# Substitutions in a minibinder against uridine kinase

Our target is uridine kinase.

Target sequence: MRYDFHMNDARTAPVIIGIAGGSGSGKTTVVRRLTASLGDAKVSVLEHDRYYRDRSDLRLEERAALNYDHPDSLETDLLVQHVKTLRSGEPIQAPQYDFARHNRLDTFDTVQPRTAIIVEGILIFADAPLRALMDVKVFVDADDDTRFIRRLQRDITERGRTVQSVIDQYLGSVKPMHLEFVEPSKRYADIIVPRGGHNDVAIEMLLTLARGLVARG

Starting binder sequence: MSKENKEEFKEAKKKAKKLMKIFDENYQEFKDSYEDPEDKEFAKRKVDRIMDMFYDLFGKDDD

This is the structural model for those sequences.
């Protein structure tokens, strides 16, 4: 069978969209709205927080004490490789992570190449190679108190944390790392999405841009 | 571009024209609410960036 690279002109490179913002900012809501607007069949989502490094070398209490809000905690180079692989039209095996036990699972999610790839995470703009792959960069902005309350509710209900441990982690690492790495990365964003009723225009601009990019190919 | 994609792009372009008008109107009010020159410049850069992306994708002369 003869390969002719001009016969591939109908193939289009996927649109790569980064969705960043602090813990509790509402990134998941933006990802849901974008996925709904484009259609589930057209979208693959990669979550940066599934890429925490495997630390099976440590006991649970040692893992619980690590700084998960520092960029070094994440296997970002693997995420970069996965985005490039999806862009080339090949599936990837995305890691799964157990947030309650602070460790990577031995199972994987197969993620298919699709016309839009969403990369979501608090630190995705802090990594230059990763952000260089993105066609659209979105930062979801929210007030500190709102983000803390949402994080507290999530960690208690979904991750088996105590109120005191959430407070201790927030003051000890989450807030300092947010100020050092997450908040400054906002400067790389193409679009800032504020929270509340006044973000409807920003959301609609994002959706319209994404739909146009996907349709153009 | 496929026929379906051409129609989808045309619909996105139509909506983009309406949104750019709304955004431009809100940008003037938004800009006037800031007193700190650095905050005004940041807001201006972000507005300019998204408008440039819309112009690059949908074109300037479609008013």
């Amino acid at each position: 069978m003869r390969y002719d690279f001009h016969m591939n002109d109908a193939r289009t490179a996927p649109v790569i969209i980064g969705i960043a913002g602090g813990s509790g900012s509402g990134k998941t809501t933006v990802v849901r709205r974008l996925t709904a607007s484009l259609g589930d069949a057209k979208v693959s989502v990669l979550e940066h927080d599934r890429y925490y490094r495997d630390r099976s070398d440590l006991r649970l209490e040692e893992r619980a004490a690590l700084n998960y809000d520092h960029p070094d905690s994440l296997e970002t180079d693997l995420l970069v490789q996965h985005v490039k692989t999806l862009r080339s039209g090949e599936p990837i095996q995305a890691p799964q992570y157990d947030f309650a036990r602070h460790n990577r699972l031995d199972t994987f999610d197969t993620v298919q190449p699709r016309t839009a790839i969403i990369v979501e995470g608090i630190l995705i703009f802090a990594d230059a190679p990763l952000r260089a792959l993105m066609d659209v960069k979105v930062f979801v902005d929210a007030d500190d108190d709102t983000r803390f309350i949402r994080r507290l509710q999530r960690d208690i209900t979904e991750r088996g944390r105590t109120v005191q441990s959430v407070i201790d982690q927030y003051l000890g690492s989450v807030k300092p790392m947010h100020l050092e790495f997450v908040e400054p990365s906002k400067r790389y964003a193409d679009i800032i999405v504020p929270r509340g009723g006044h973000n409807d225009v920003a959301i609609e601009m994002l959706l319209t841009l994404a739909r146009g990019l996907v349709a153009r190919g | 571009m496929s026929k379906e994609n051409k129609e989808e792009f045309k619909e996105a372009k139509k909506k983009a024209k309406k949104l750019m008008k709304i955004f431009d109107e809100n940008y003037q009010e938004f800009k006037d609410s800031y007193e700190d020159p650095e905050d005004k410049e940041f807001a201006k850069r972000k507005v300019d960036r998204i408008m440039d992306m819309f112009y690059d994708l949908f074109g300037k002369d479609d008013d």

All the structures and binding effects we discuss are computed predictions, not laboratory measurements.

## 1. Phe23 to Lys

We begin in the binder's first helix, changing Phe23 to Lys. The phenylalanine ring rests on Val201 and Met205 in a target helix.

The substitution is computed to be strongly favorable. Lys23 itself makes no lasting contact, but binder Glu29 now forms a salt bridge with target Arg195, hydrogen-bonds to Asn199 and leans on Val201, while some packing elsewhere is lost. Perhaps removing the ring lets the helix settle differently. This mutant becomes our template, the best design so far, on which we build and against which we compare.

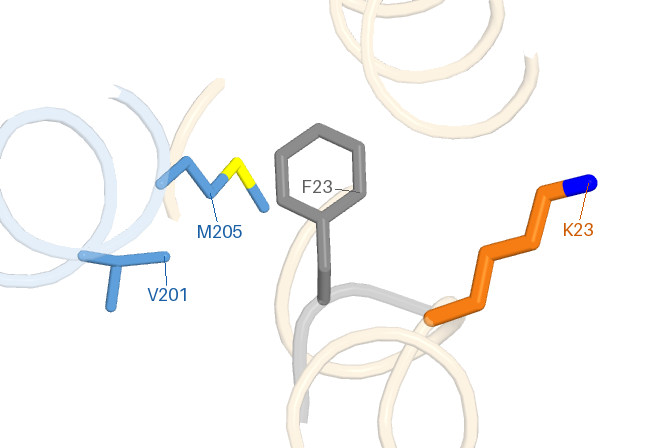
Phe23 to Lys beside target Val201 and Met205, with the old side chain gray, the new one orange and target residues blue. Here and below, any dashes link polar atoms that lie close in one sampled model; the discussion ignores those that don't recur across predictions.

## 2. Asn26 to Ile

One turn along, we change binder Asn26 to Ile. The asparagine lies against target Val201 and Met205.

This mutant is computed to be strongly unfavorable, and we keep the template. It cannot be placed reliably on the target, so we have no contacts to explain why a hydrophobic residue fares badly beside hydrophobic neighbors.

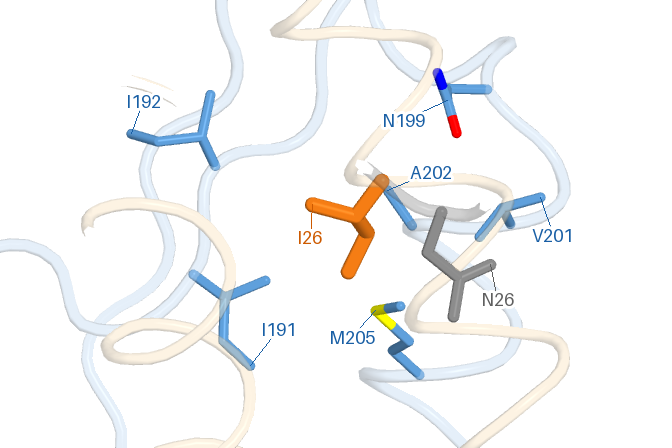
Asn26 to Ile, laid onto the template's pose, near target Val201, Ala202 and Met205.

## 3. Phe30 to Asp

Next comes Phe30 to Asp, also in the first helix, where the ring nestles among target Pro194, Ala202 and Met205.

The computed effect is unfavorable by a wide margin, and the template stays. No dependable binding arrangement emerges. A likely reason is that aspartate offers this nonpolar patch little surface, along with a charge that is costly to take out of water.

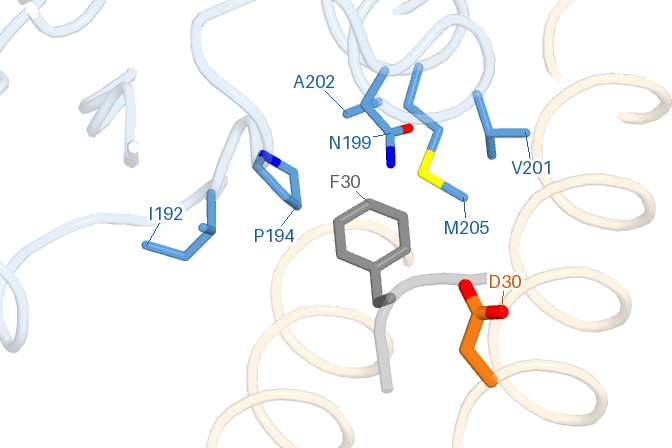
Phe30 to Asp, overlaid on the template's pose, with target Pro194, Ala202 and Met205.

## 4. Glu7 to Lys, Ile50 to Val and Phe54 to Tyr

Now we combine Glu7 to Lys, Ile50 to Val and Phe54 to Tyr. Glu7, in the first helix, has no regular partner on the target. In the second helix, Ile50 touches target Ile191 and Met205, and Phe54 covers Met205, Thr208 and Leu209.

Together they are computed to be favorable, and all three enter the template. Lys7 remains without a partner, and Val50 keeps the isoleucine's neighbors. Tyr54 sits against target Thr208 and Leu209 and hydrogen-bonds to the backbone of Met205. Elsewhere, binder Leu19 regains target Thr208, while binder Glu29 loses its hydrogen bond to Asn199 and binder Tyr34 its packing against Asp141. The new backbone bond may help, but we cannot credit any one substitution.

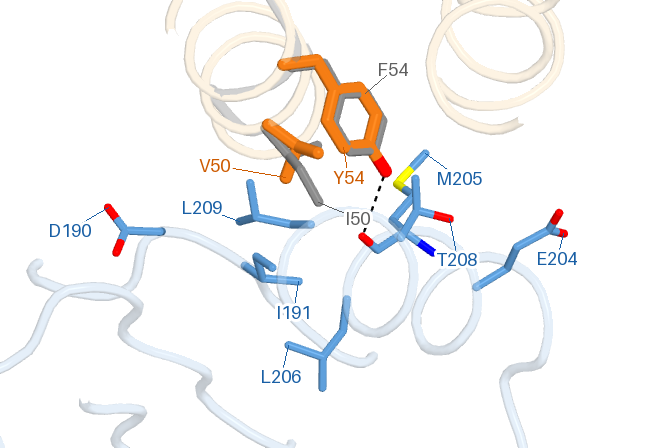
Phe54 to Tyr and Ile50 to Val, facing target Ile191, Met205, Thr208 and Leu209.

## 5. Asn26 to Ile

We return to Asn26 to Ile. In the current template, this binder asparagine touches only target Met205.

This time the substitution is computed to be favorable, and we carry it forward. Ile26 reaches both Val201 and Met205 on the target, a sensible match of hydrophobic surfaces. Yet that chemistry was also on offer in mutant 2. The difference lies in the three intervening substitutions, which may seat the binder so that a branched side chain fits. Notice how much a substitution's value depends on its background.

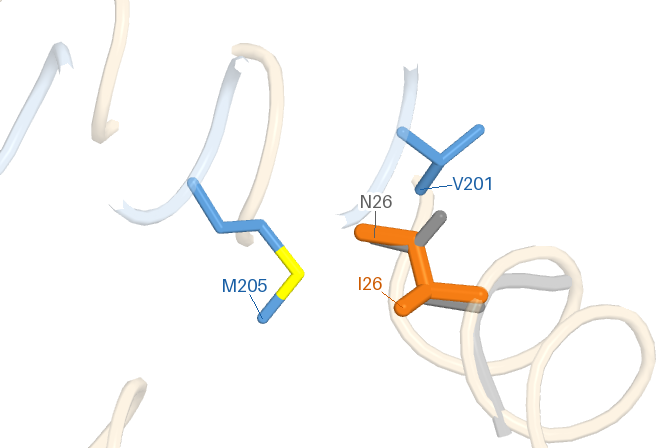
Asn26 to Ile beside target Val201 and Met205.

## 6. Lys46 to Tyr

In the second helix, we change Lys46 to Tyr. The lysine hydrogen-bonds to the target backbone at Arg187 and Ala189, and lies along Ala189 and Ile192.

The exchange is computed to be unfavorable, so lysine stays. Tyr46 bonds to the backbone of target Lys186 instead and contacts Ala189, Ile191 and Ile192. Meanwhile, binder Phe42 loses its hold on target Lys186, Arg187 and Ile192. A slender amine-tipped chain probably suits these backbone carbonyls, whereas the ring may displace its neighbor.

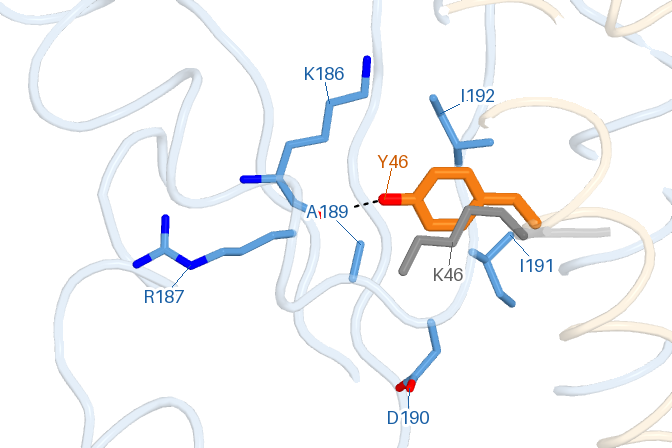
Lys46 to Tyr among target Lys186, Arg187, Ala189 and Ile192.

## 7. Val50 to Pro

What about Val50 to Pro? This valine sits within the binder's second helix, touching target Ile191 and Met205.

The change is computed to be about neutral, and the template keeps valine. Pro50 meets the same partners, and binder Phe30 picks up target Ile192. Proline usually strains a helix, but its small nonpolar ring apparently fills this spot adequately in the model.

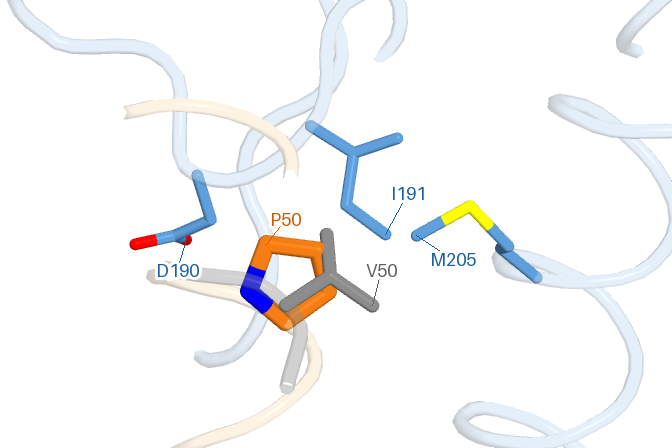
Val50 to Pro near target Asp190, Ile191 and Met205.

## 8. Met1 to Arg

At the binder's amino terminus, we change Met1 to Arg. The methionine, in a loop, rests against target Arg216.

We see essentially no computed change, and the template stands. Arg1 finds no stable partner, which suggests that the methionine's contact contributes little.

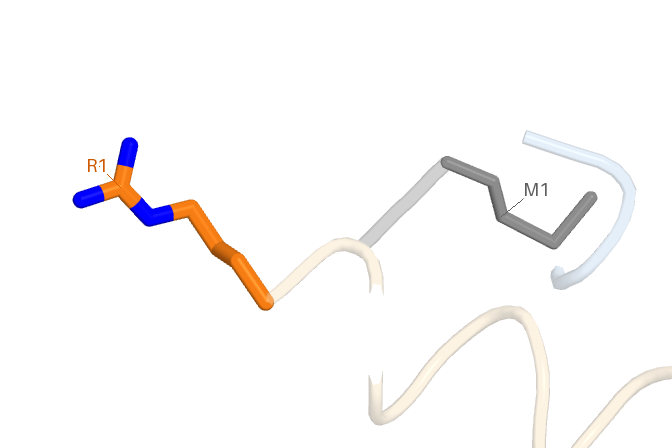
Met1 to Arg, with the old binder laid onto the new pose and no target residue near enough to draw.

## 9. Arg49 to His

Back in the second helix, we take Arg49 to His. The arginine lies against target Asp190 and forms a salt bridge with it.

This is computed to be roughly neutral, so we retain arginine. His49 still touches target Asp190, now with a hydrogen bond. The charge pair therefore seems replaceable.

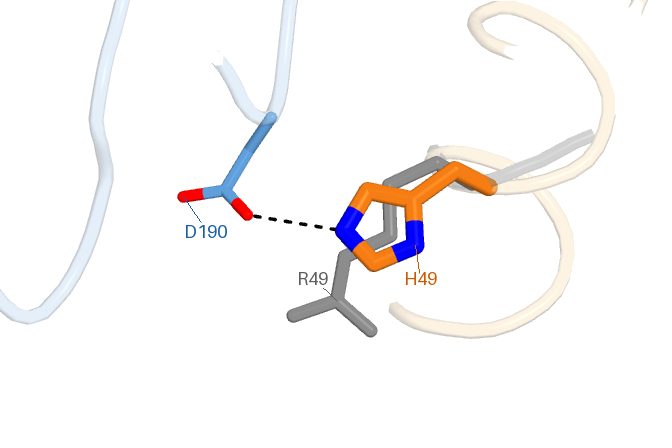
Arg49 to His opposite target Asp190.

## 10. Glu8 to Phe, Lys15 to Asn and Tyr54 to Ser

This mutant carries Glu8 to Phe, Lys15 to Asn and Tyr54 to Ser. In the first helix, Glu8 only grazes target Ala215, while Lys15 forms a salt bridge with Glu204 and touches Thr208. Binder Tyr54 bonds to the target's Met205 backbone and covers Thr208 and Leu209.

The combination is computed to be strongly unfavorable, and we set it aside. Its position on the target is too uncertain for us to read contacts. Losing the salt bridge or the aromatic ring could matter, but we cannot separate the three effects.

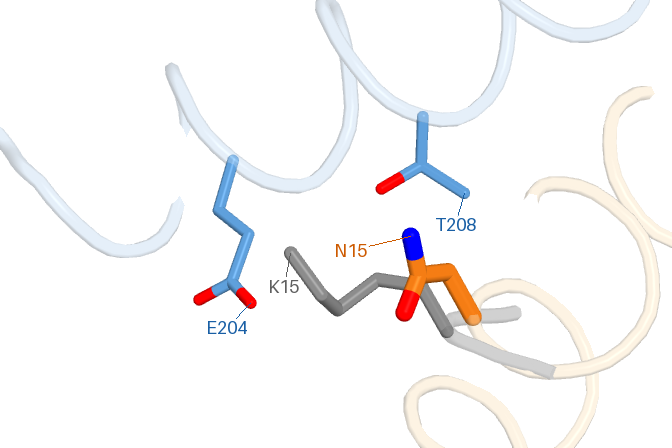
Lys15 to Asn, placed on the template's pose, beside target Glu204 and Thr208.

## 11. Glu29 to Trp, Phe42 to Asp and Met53 to Asn

Here we make Glu29 to Trp, Phe42 to Asp and Met53 to Asn. Binder Glu29 pairs with Arg195 in a target loop and touches Val201. In the second helix, Phe42 lies against target Lys186, Arg187 and Ile192, and Met53 against Asp190 and Leu209.

A large unfavorable effect is computed, leaving the template as it is. The model offers no trustworthy complex. Plausibly, short polar side chains cannot replace the packing of phenylalanine and methionine, though the bulky tryptophan could also be responsible.

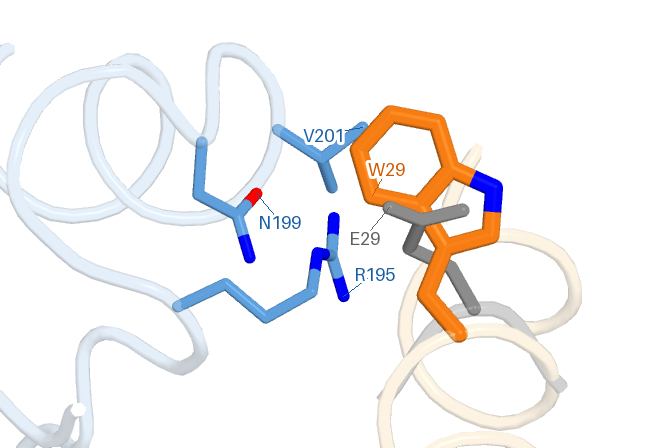
Glu29 to Trp, laid onto the template's pose, with target Arg195, Asn199 and Val201.

## 12. Glu29 to Lys

Now we reverse a charge, changing binder Glu29 to Lys alone. Recall its salt bridge with target Arg195 and its contact with Val201.

The reversal is computed to make little difference and is not adopted. Lys29 still leans on target Val201, but the salt bridge goes, as does the hydrogen bond from binder Ser33 to Arg195. These polar links appear dispensable, which cautions us against crediting that salt bridge for the gain in mutant 1.

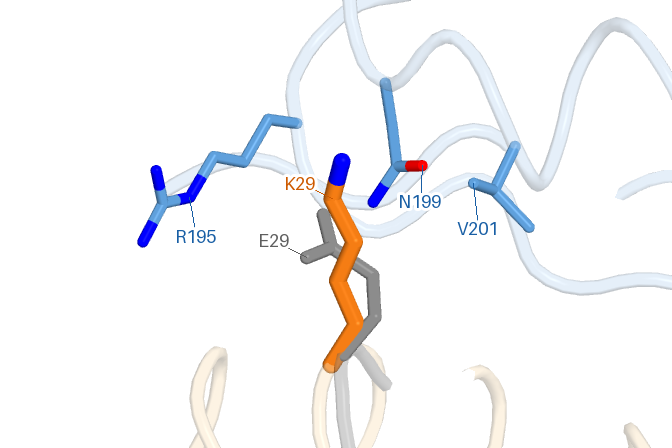
Glu29 to Lys near target Arg195, Asn199 and Val201.

## 13. Met53 to Leu

We turn to Met53 to Leu, where the binder's second helix meets target Asp190 and Leu209.

The computed outcome is about even, and methionine remains in the template. Leu53 keeps the same neighbors, so a similarly sized hydrophobic side chain seems to serve as well.

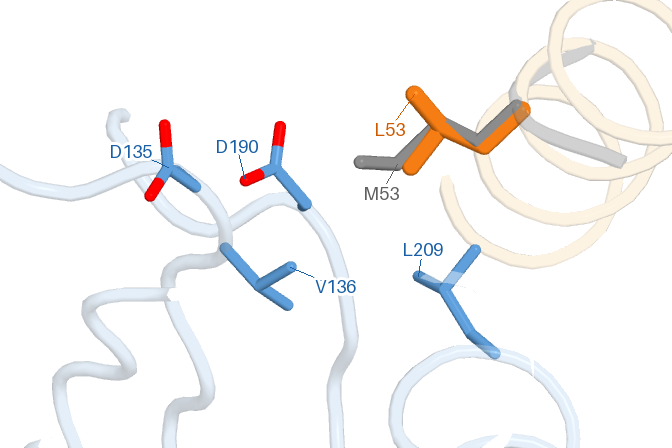
Met53 to Leu beside target Val136, Asp190 and Leu209.

## 14. Asn5 to Ile, Phe42 to Ser and Tyr54 to Trp

Consider Asn5 to Ile, Phe42 to Ser and Tyr54 to Trp together. Asn5, early in the first helix, touches target Ala215. Binder Phe42 contacts target Lys186, Arg187 and Ile192, while Tyr54 engages target Met205, Thr208 and Leu209.

This set is computed to be highly unfavorable, and we leave it behind. With no convincing placement, we can only infer a cause. Serine gives up the phenylalanine's broad surface, and tryptophan is bulkier than tyrosine and lacks its hydroxyl. The isoleucine may contribute too.

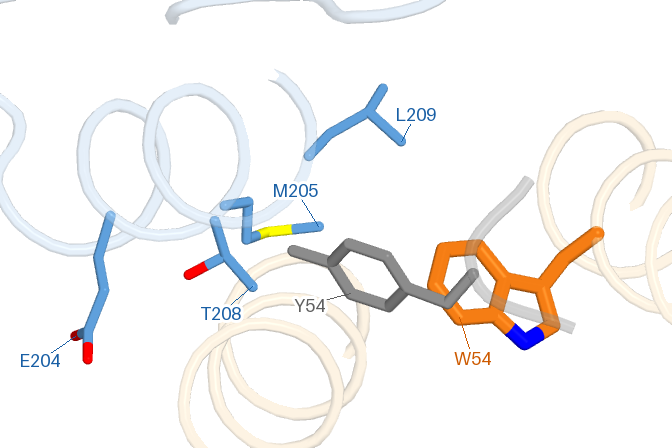
Tyr54 to Trp, overlaid on the template's pose, with target Met205, Thr208 and Leu209.

## 15. Arg49 to Lys

We revisit the binder's salt bridge to target Asp190 with Arg49 to Lys.

The mutant is computed to be on a par with the template, which we keep. Lys49 touches target Asp190 without forming a salt bridge. As with histidine, staying in contact seems to be enough.

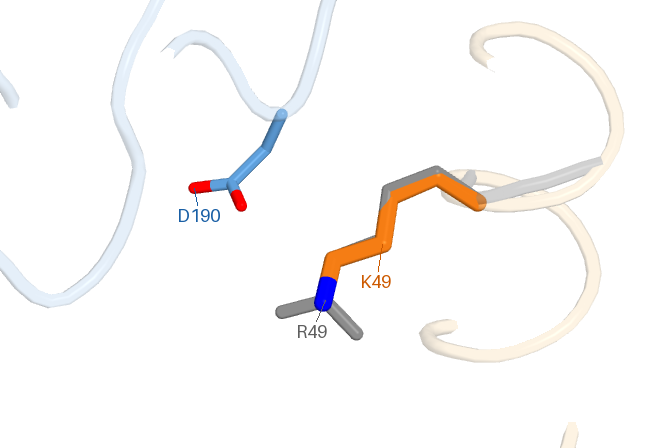
Arg49 to Lys opposite target Asp190.

## 16. Val47 to Ile, Val50 to Ile and Tyr54 to Thr

Along the second helix, we make Val47 to Ile, Val50 to Ile and Tyr54 to Thr. Val47 just brushes target Met205, Val50 touches Ile191 and Met205, and Tyr54 spans Met205, Thr208 and Leu209.

The result is computed to be strongly unfavorable, and the template is unchanged. No reliable complex is predicted. Losing the ring is a reasonable suspect, since threonine is much shorter, but the two enlarged side chains may also crowd the interface.

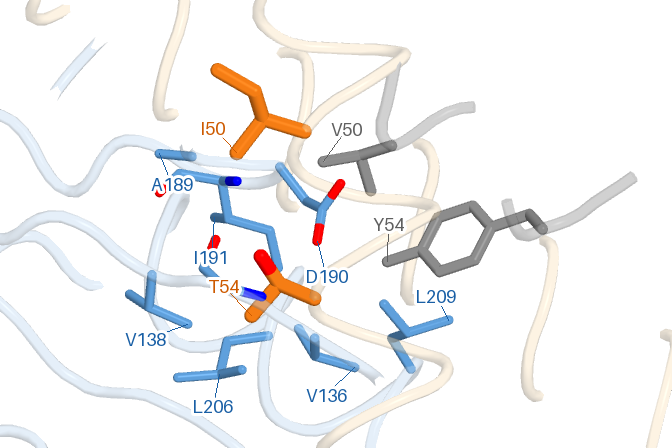
Tyr54 to Thr and Val50 to Ile, placed on the template's pose, near target Asp190, Ile191 and Leu209.

## What this target wants from a binder

Our best design is mutant 5, computed to be far more favorable than the start. It carries Glu7 to Lys, Phe23 to Lys, Asn26 to Ile, Ile50 to Val and Phe54 to Tyr.

Final binder sequence: MSKENKKEFKEAKKKAKKLMKIKDEIYQEFKDSYEDPEDKEFAKRKVDRVMDMYYDLFGKDDD

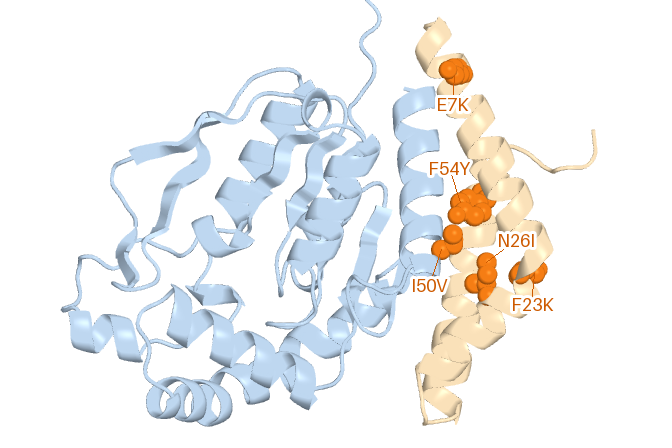
The final complex, with the target pale blue, the binder pale orange and side chains that differ from the start as orange spheres.

The predictions favor nonpolar cover for the target helix bearing Val201, Met205 and Leu209, supplied by binder Leu19, Ile26, Phe30, Val50, Met53 and Tyr54. Fit appears to matter as much as hydrophobicity: lysine is preferred to phenylalanine at binder position 23, and isoleucine at 26 helps only in the later background.

Along the target stretch from Lys186 to Ile192, they favor binder Lys46 bonding to the backbone, with Phe42 alongside. They tolerate proline at binder position 50, leucine at 53, and the loss of either salt bridge at 29 or 49.

They argue against aspartate at binder position 30 and tyrosine at 46. Every mutant that replaces Phe42 or Tyr54 is also computed to be strongly unfavorable. Those substitutions always come with others, so keeping both rings is prudent, although their individual importance remains an inference.